Researcher: The starting design is a 64-residue minibinder against the copper chaperone PCu(A)C from Luteimonas, whose sequence here may cover just one domain.

Target: MRRLLLCSALSLGILPAFAADRWEVQATLRHDGAVFANPSLVVRNGAPAVVEVSGEAGFRLELTVTDAPDGAVRVATQLQSVHGDAAPVLVTMPGDTAEVRIGALGMDLVVTPAMDRG

Starting design: MKYTLKLSAEGQKIVREEKSMKREGNTLTVSARAEFENGDILPLKLTMPVRDGDDITVTVSLSQ

Modelled complex:
């Protein structure tokens, strides 16, 4: 039970131990500092998700979130856009902003445990 | 201008979906909730700039 695993977060020396089924991913995609998309989605742990937008300003973002050691998460991404392509892999703590710049492309990610089934 | 949202799934089928696309000024907001046959619900949101006359198709592929 995800909620039960956080009960001791106030104790000294205890890291939250997550076994999350689902992750909420909030992303900001930038070109030369200008935001060109803000996708946000809930994904199942280990399952790829794709958001694709057609047209002259289009992009394709594929991402997969998995557990990483010590309560971190790993996000493997593949971005194809009119502004360029990139495939960063980011490791971050849930709730923290992970940021990467690859040339003129920028990507910010925040990953948090999603509420169960809703 | 035409805005289309398509949802597709790998693995389990989507049995119910709610979709909306709304333009406010030069910003398009796309929202959806997909319910799968196992009861899972996966929400999504996308915000992006748009221009007059753009036809935009958003395709989201989810795996269960």
């Amino acid at each position: 039970m995800r909620r039960l695993l956080l009960c001791s977060a106030l104790s000294l020396g205890i890291l939250p131990a997550f076994a999350a089924d689902r992750w909420e991913v909030q992303a900001t995609l930038r070109h030369d500092g200008a935001v060109f998309a803000n996708p946000s989605l809930v994904v199942r742990n280990g399952a790829p998700a794709v958001v694709e937008v057609s047209g002259e300003a289009g992009f394709r973002l594929e991402l997969t979130v998995t557990d990483a050691p010590d309560g971190a998460v790993r996000v493997a991404t593949q971005l194809q856009s009119v502004h360029g392509d990139a495939a960063p892999v980011l490791v971050t703590m849930p709730g923290d902003t992970a940021e990467v710049r690859i040339g003129a492309l920028g990507m910010d990610l925040v990953v948090t445990p999603a509420m169960d089934r809703g | 201008m035409k805005y289309t949202l398509k949802l597709s799934a790998e693995g389990q089928k989507i049995v119910r979906e709610e979709k909306s696309m709304k333009r406010e000024g030069n910003t398009l907001t796309v929202s959806a909730r997909a319910e799968f046959e196992n009861g899972d619900i996966l929400p999504l949101k996308l915000t992006m700039p748009v221009r007059d006359g753009d036809d935009i198709t958003v395709t989201v592929s989810l795996s269960q």

How does the binder sit?

Modeller: All the structures here, and every gain, loss or neutral effect, are computational estimates, not measurements. The binder pairs its strands with the target's through backbone hydrogen bonds: strand 4 runs along target Asn38, Ser40 and Val42, and strand 5 along target Val50, Glu52 and Ser54. Binder Leu44, Leu46, Met48, Val58 and Val60 pack against target Leu41, Pro39, Val53 and Val51. At the margins, binder Asp40 forms a salt bridge with target Arg117, and binder Gln64 hydrogen-bonds to target Arg44.

Researcher: Take each mutant against the running best, initially the starting design. What do P43I and T57K do?

Modeller: They are predicted to be neutral, so the starting design stays. Binder Ile43 keeps proline's backbone bond and packing with target Val42, and binder Lys57 keeps threonine's bonds to target Ser54. Binder Leu44, Leu46 and Met48 gain packing, while Leu42 and Gln64 give up contacts, perhaps an even trade.

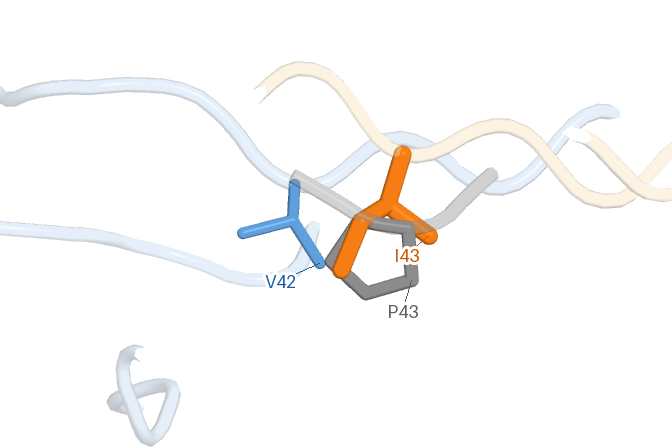
P43I beside target Val42, with the old side chain gray, the new one orange and target residues blue. In every panel, a dashed line is a polar contact in that particular model; the description keeps to bonds found in a majority of the models.

Researcher: What about D40P with L46M?

Modeller: That is a predicted loss. Binder position 40 exchanges its salt bridge to target Arg117 for packing on target Arg22. Binder Met46 reaches beyond target Pro39 to Asn38, Val53 and Phe59, but broader contact doesn't rescue the mutant. Proline, lacking a backbone NH, may disturb strand 4.

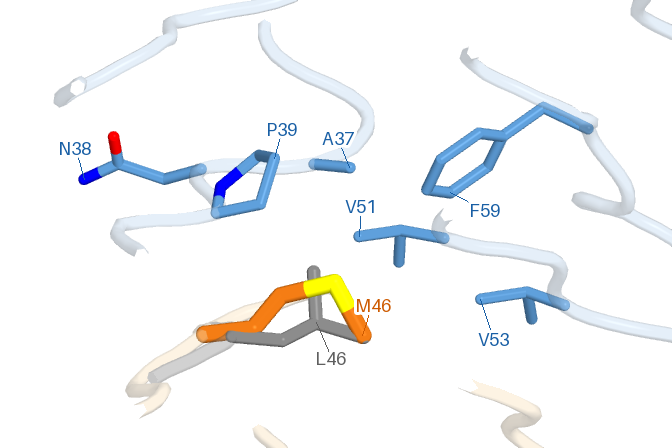
L46M among target Ala37, Asn38, Pro39, Val51, Val53 and Phe59.

Researcher: And L46H with S61I?

Modeller: The pair is predicted to be deleterious. Binder His46 adds target Ala37, Val53 and Phe59 to leucine's Pro39 contact, while binder Ile61 keeps the backbone bond to target Val50 and also packs against it. Added contacts don't explain a loss, though a polar ring may suit this greasy patch poorly.

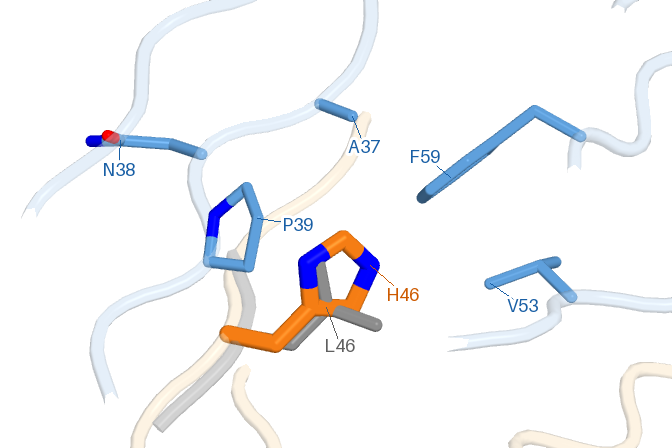
L46H with target Ala37, Asn38, Pro39, Val53 and Phe59.

Researcher: How do T47D and V58Q fare?

Modeller: They bring a large predicted loss, and the binder can no longer be placed reliably. Binder Thr47 had paired with the backbone of target Asn38, and binder Val58 had packed on target Val53. Aspartate favors strands less than threonine, and glutamine brings a polar group to a hydrophobic contact; either could be responsible.

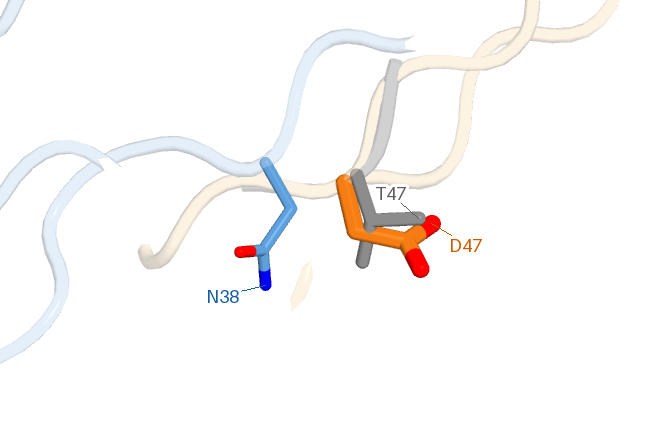
T47D next to target Asn38.

Researcher: What happens with P43L and T59S?

Modeller: This mutant is predicted to be beneficial and becomes the running best. Binder Leu43 retains the bond and packing with target Val42, and binder Ser59 the backbone bond to target Glu52. Elsewhere, binder Leu44 picks up target Val51, binder Met48 target Ala37, and binder Leu62 target Ala49, while binder Leu42 and Ser63 lose contacts. Replacing proline may relax the strand, but the isoleucine mutant was neutral, so that alone is an incomplete explanation.

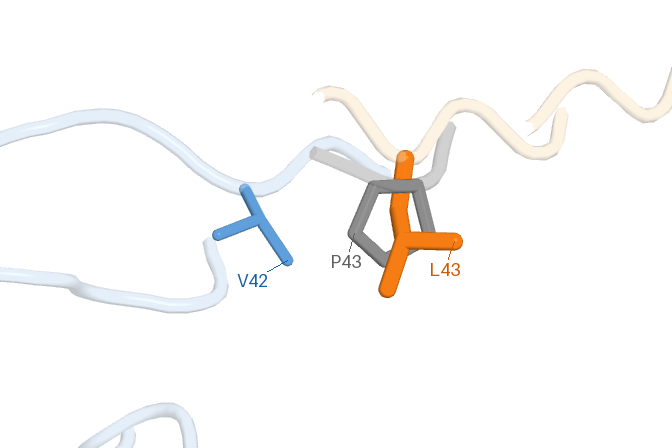
P43L beside target Val42.

Researcher: From there, T57S and S61D?

Modeller: A loss is predicted. Binder Thr57 and Ser61 had bonded to the backbones of target Ser54 and Val50, and neither replacement holds a steady contact. Side chains can influence backbone pairing, and these weaker strand formers may loosen strand 5.

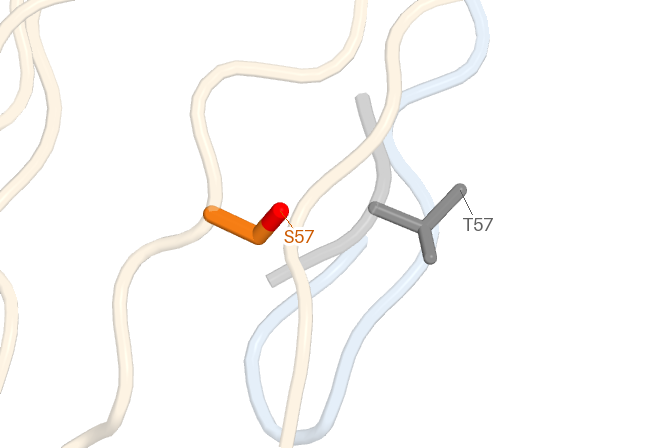
T57S, with the old binder laid onto the new pose and no target residue near enough to draw.

Researcher: What if T57Y comes with L62E?

Modeller: That is predicted to be strongly deleterious, leaving no dependable pose. Binder Thr57 had bonded to target Ser54, and binder Leu62 had rested on target Ala49. A charge at that nonpolar contact could be costly, as could tyrosine's bulk.

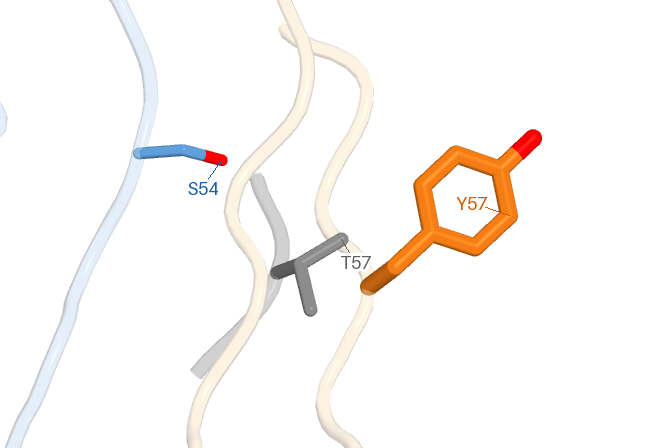
T57Y near target Ser54.

Researcher: And D40E with L44F?

Modeller: The result is a large predicted gain, and both mutations enter the running best. Binder Asp40 had by now been forming salt bridges with target Arg22 and Arg44, whereas Glu40 has no steady partner. Binder Phe44 packs on target Val51 as leucine did, while binder Val60 and Leu62 lose packing. The ring may fill the space between the strands better, but the contacts don't show why the pair helps, and neither mutation is tested alone.

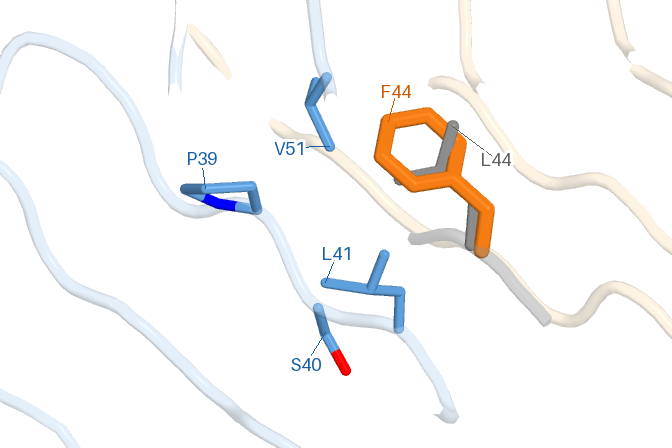
L44F among target Pro39, Ser40, Leu41 and Val51.

Researcher: What do M1S and K19T do?

Modeller: They give a predicted gain and are carried forward. Neither binder position, one in the N-terminal loop and one in strand 2, steadily touches the target before or after. Threonine's liking for strands might help the binder's own fold, but no interface contact accounts for the result.

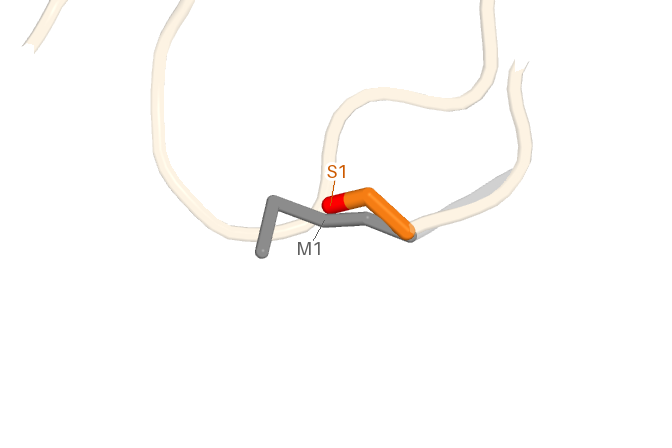
M1S, with no target residue close enough to draw.

Researcher: How about K45R and M48P?

Modeller: The predicted loss is large, with no trustworthy placement of the binder. Its Lys45 had paired with the backbone of target Ser40, and its Met48 had packed on target Ala37 and Val53. Arginine is a conservative swap, so proline is the likelier cause: it removes the long hydrophobic side chain and constrains the strand.

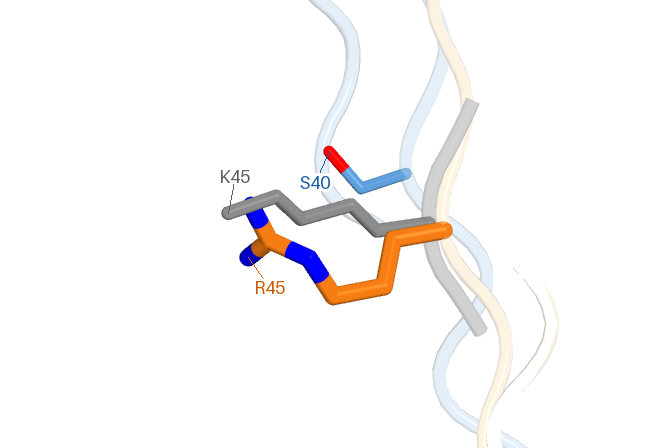
K45R beside target Ser40.

Researcher: And L46Y together with M48V?

Modeller: These are predicted to be highly deleterious. Binder Tyr46 spreads from target Pro39 onto Ala37, Asn38, Val53 and Phe59, while the shorter Val48 loses target Ala37 and only grazes Val53. Binder Thr47 loses its backbone bond to target Asn38, and binder Pro49 leaves target Phe36. This end of strand 4 seems to peel away, despite a new salt bridge from binder Glu40 to target Arg44.

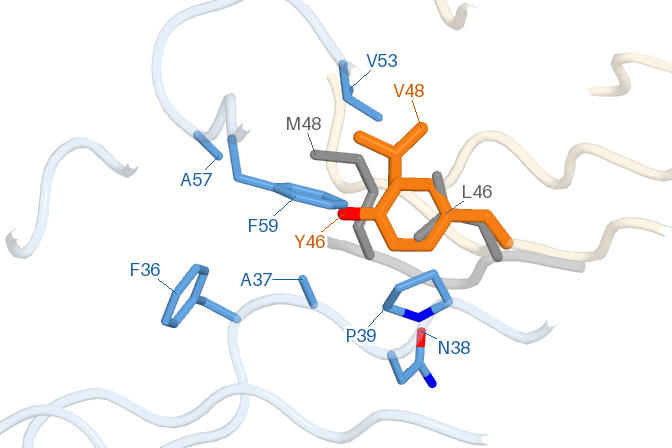
L46Y and M48V with target Phe36, Ala37, Asn38, Pro39, Val53, Ala57 and Phe59.

Researcher: What comes of I41Y and L62V?

Modeller: A predicted loss. Binder Ile41 only brushed target Arg22; tyrosine makes a backbone hydrogen bond there and packs on target Arg117 and Gly118. Binder Val62 keeps faint contact with target Pro48 and Ala49 but no longer reaches Leu41 or Val42. Binder Ser63 also loses a hydrogen bond and packing with target Pro48, which may outweigh tyrosine's additions.

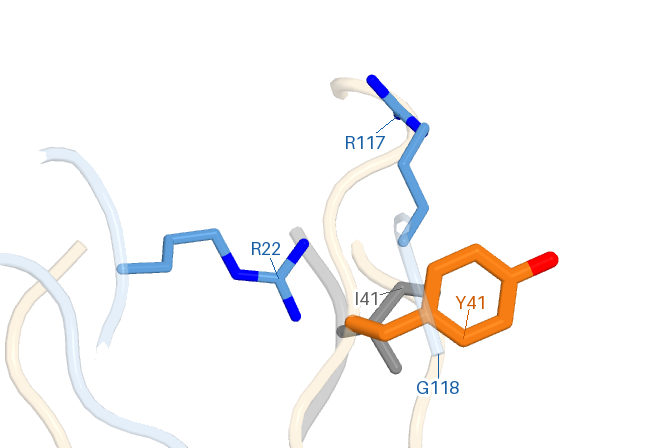
I41Y with target Arg22, Arg117 and Gly118.

Researcher: What about R51N and V58G?

Modeller: A large loss is predicted, and the pose becomes uncertain. Binder Arg51 had reached from a loop to form a salt bridge with target Glu56, which neutral asparagine cannot do. Glycine removes the binder side chain that packed on target Val53 and makes strand 5 more flexible. Both could contribute.

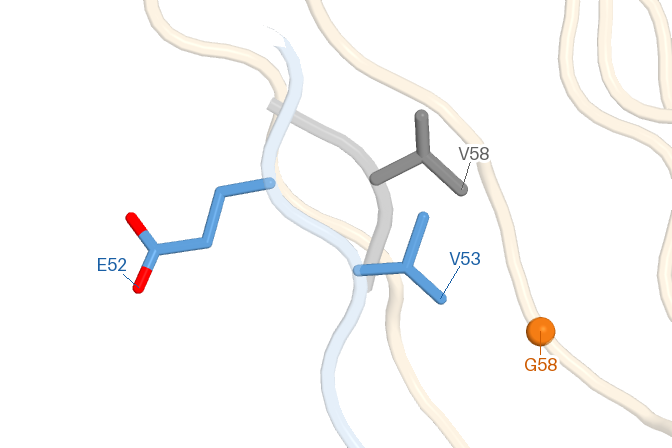
V58G near target Glu52 and Val53, with the mutant laid onto the earlier design's pose.

Researcher: And K45L with L46E?

Modeller: This pair is predicted to be strongly deleterious. Binder Leu45 preserves the backbone bond to target Ser40. Binder Glu46 keeps target Pro39, adds Ala37 and hydrogen-bonds to the Asn38 backbone, and binder Glu40 gains a salt bridge to target Arg44. These probably fail to repay the cost of putting a carboxylate in a hydrophobic patch.

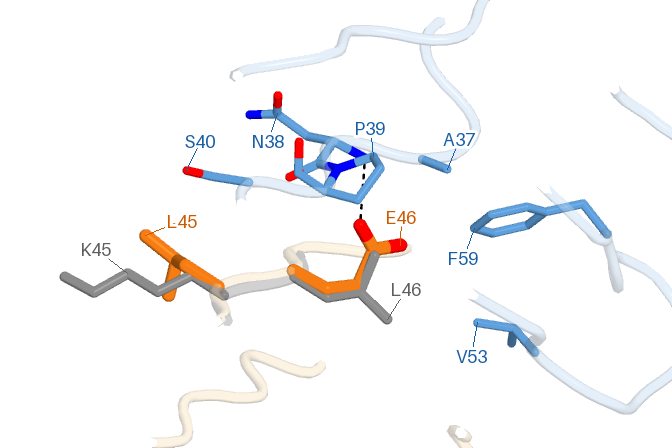
L46E and K45L with target Ala37, Asn38, Pro39, Ser40, Val53 and Phe59.

Researcher: How do L46N and Q64P compare?

Modeller: They amount to a predicted loss. Binder Asn46 stays on target Pro39 and bonds to the backbone of target Asn38. Binder Pro64 makes a backbone hydrogen bond to target Arg44, which glutamine hardly touched, and binder Glu40 again bridges to that arginine. Extra polar bonds apparently don't replace leucine's hydrophobic surface.

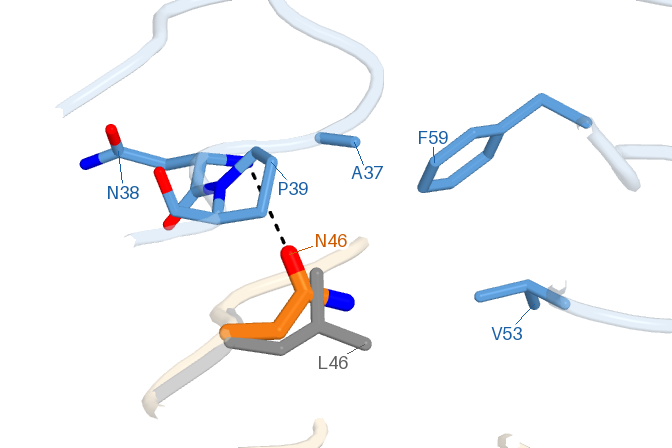
L46N among target Ala37, Asn38, Pro39, Val53 and Phe59.

Researcher: What do L43P and S59T do?

Modeller: Restoring these starting residues is predicted to be deleterious, consistent with the earlier gain. Their contacts with target Val42 and Glu52 persist, and binder Leu42 regains target Val42, but binder Ser63 loses its bonding and packing with target Pro48. Since the mutations again move together, neither can be singled out.

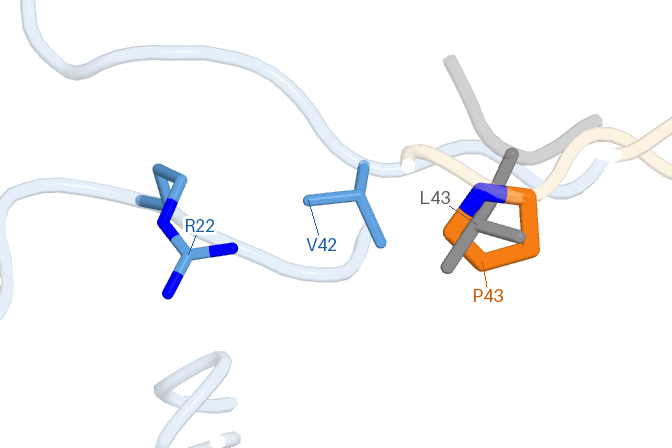
L43P beside target Arg22 and Val42.

Researcher: And L46W with D54Y?

Modeller: The predicted loss is large, and no reliable pose emerges. Tryptophan may be too bulky where binder Leu46 met target Pro39. Binder Asp54 had no steady target contact, but replacing it could disturb its loop.

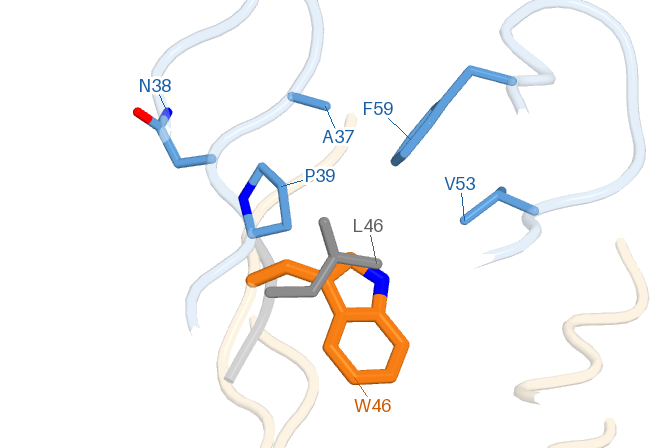
L46W with target Ala37, Asn38, Pro39, Val53 and Phe59, the mutant laid onto the earlier design's pose.

Researcher: What about K45S and L62Q?

Modeller: They are predicted to be deleterious. Binder Ser45 keeps the backbone bond to target Ser40, and binder Thr47 gains a hydrogen bond to target Asn38. Binder Gln62 packs on target Ala49 but gives up leucine's light contacts with Leu41, Val42 and Pro48. As in the L62V mutant, binder Ser63 loses a bond and packing with target Pro48, suggesting that leucine helps position it.

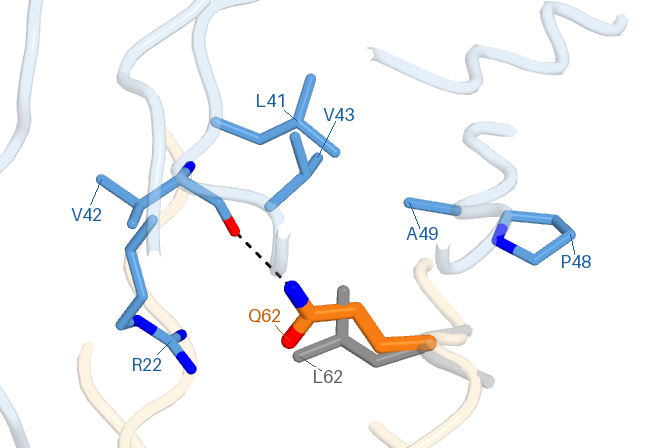
L62Q with target Arg22, Leu41, Val42, Val43, Pro48 and Ala49.

Researcher: Which design comes out best overall?

Modeller: The one carrying P43L, T59S, D40E, L44F, M1S and K19T, a large predicted gain over the start with a confidently modelled interface.

Final design: SKYTLKLSAEGQKIVREETSMKREGNTLTVSARAEFENGEILLFKLTMPVRDGDDITVSVSLSQ

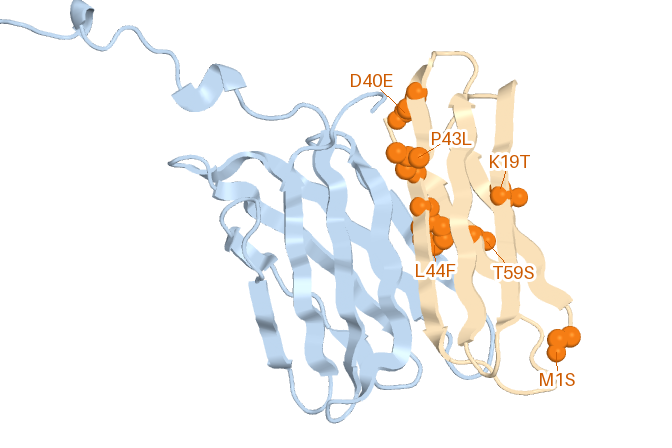
The final complex, with the target pale blue, the binder pale orange and side chains that differ from the start as orange spheres.

Researcher: So what does this target want from a binder?

Modeller: The predictions favor paired strands on both sides: binder Leu43, Lys45 and Thr47 along target Val42, Ser40 and Asn38, and binder Thr57, Ser59 and Ser61 along target Ser54, Glu52 and Val50. Between them they favor hydrophobic side chains, with binder Phe44 on target Val51, binder Leu46 on target Pro39, and binder Met48 and Val58 on target Val53. At the edges, the best design sets binder Pro49 against target Phe36, the positive binder Arg51 against target Glu56, and binder Ser63 against target Pro48, with binder Leu62 beside it.

Every mutant replacing binder Leu46, Met48, Val58 or Leu62 is a predicted loss, though each carries another mutation too. With that caveat, the predictions argue against polar, charged or oversized residues at binder position 46, against shrinking 48 or 58, and against introducing proline or glycine into the pairing strands. They favor preserving strand pairing and hydrophobic fit over collecting extra salt bridges and hydrogen bonds.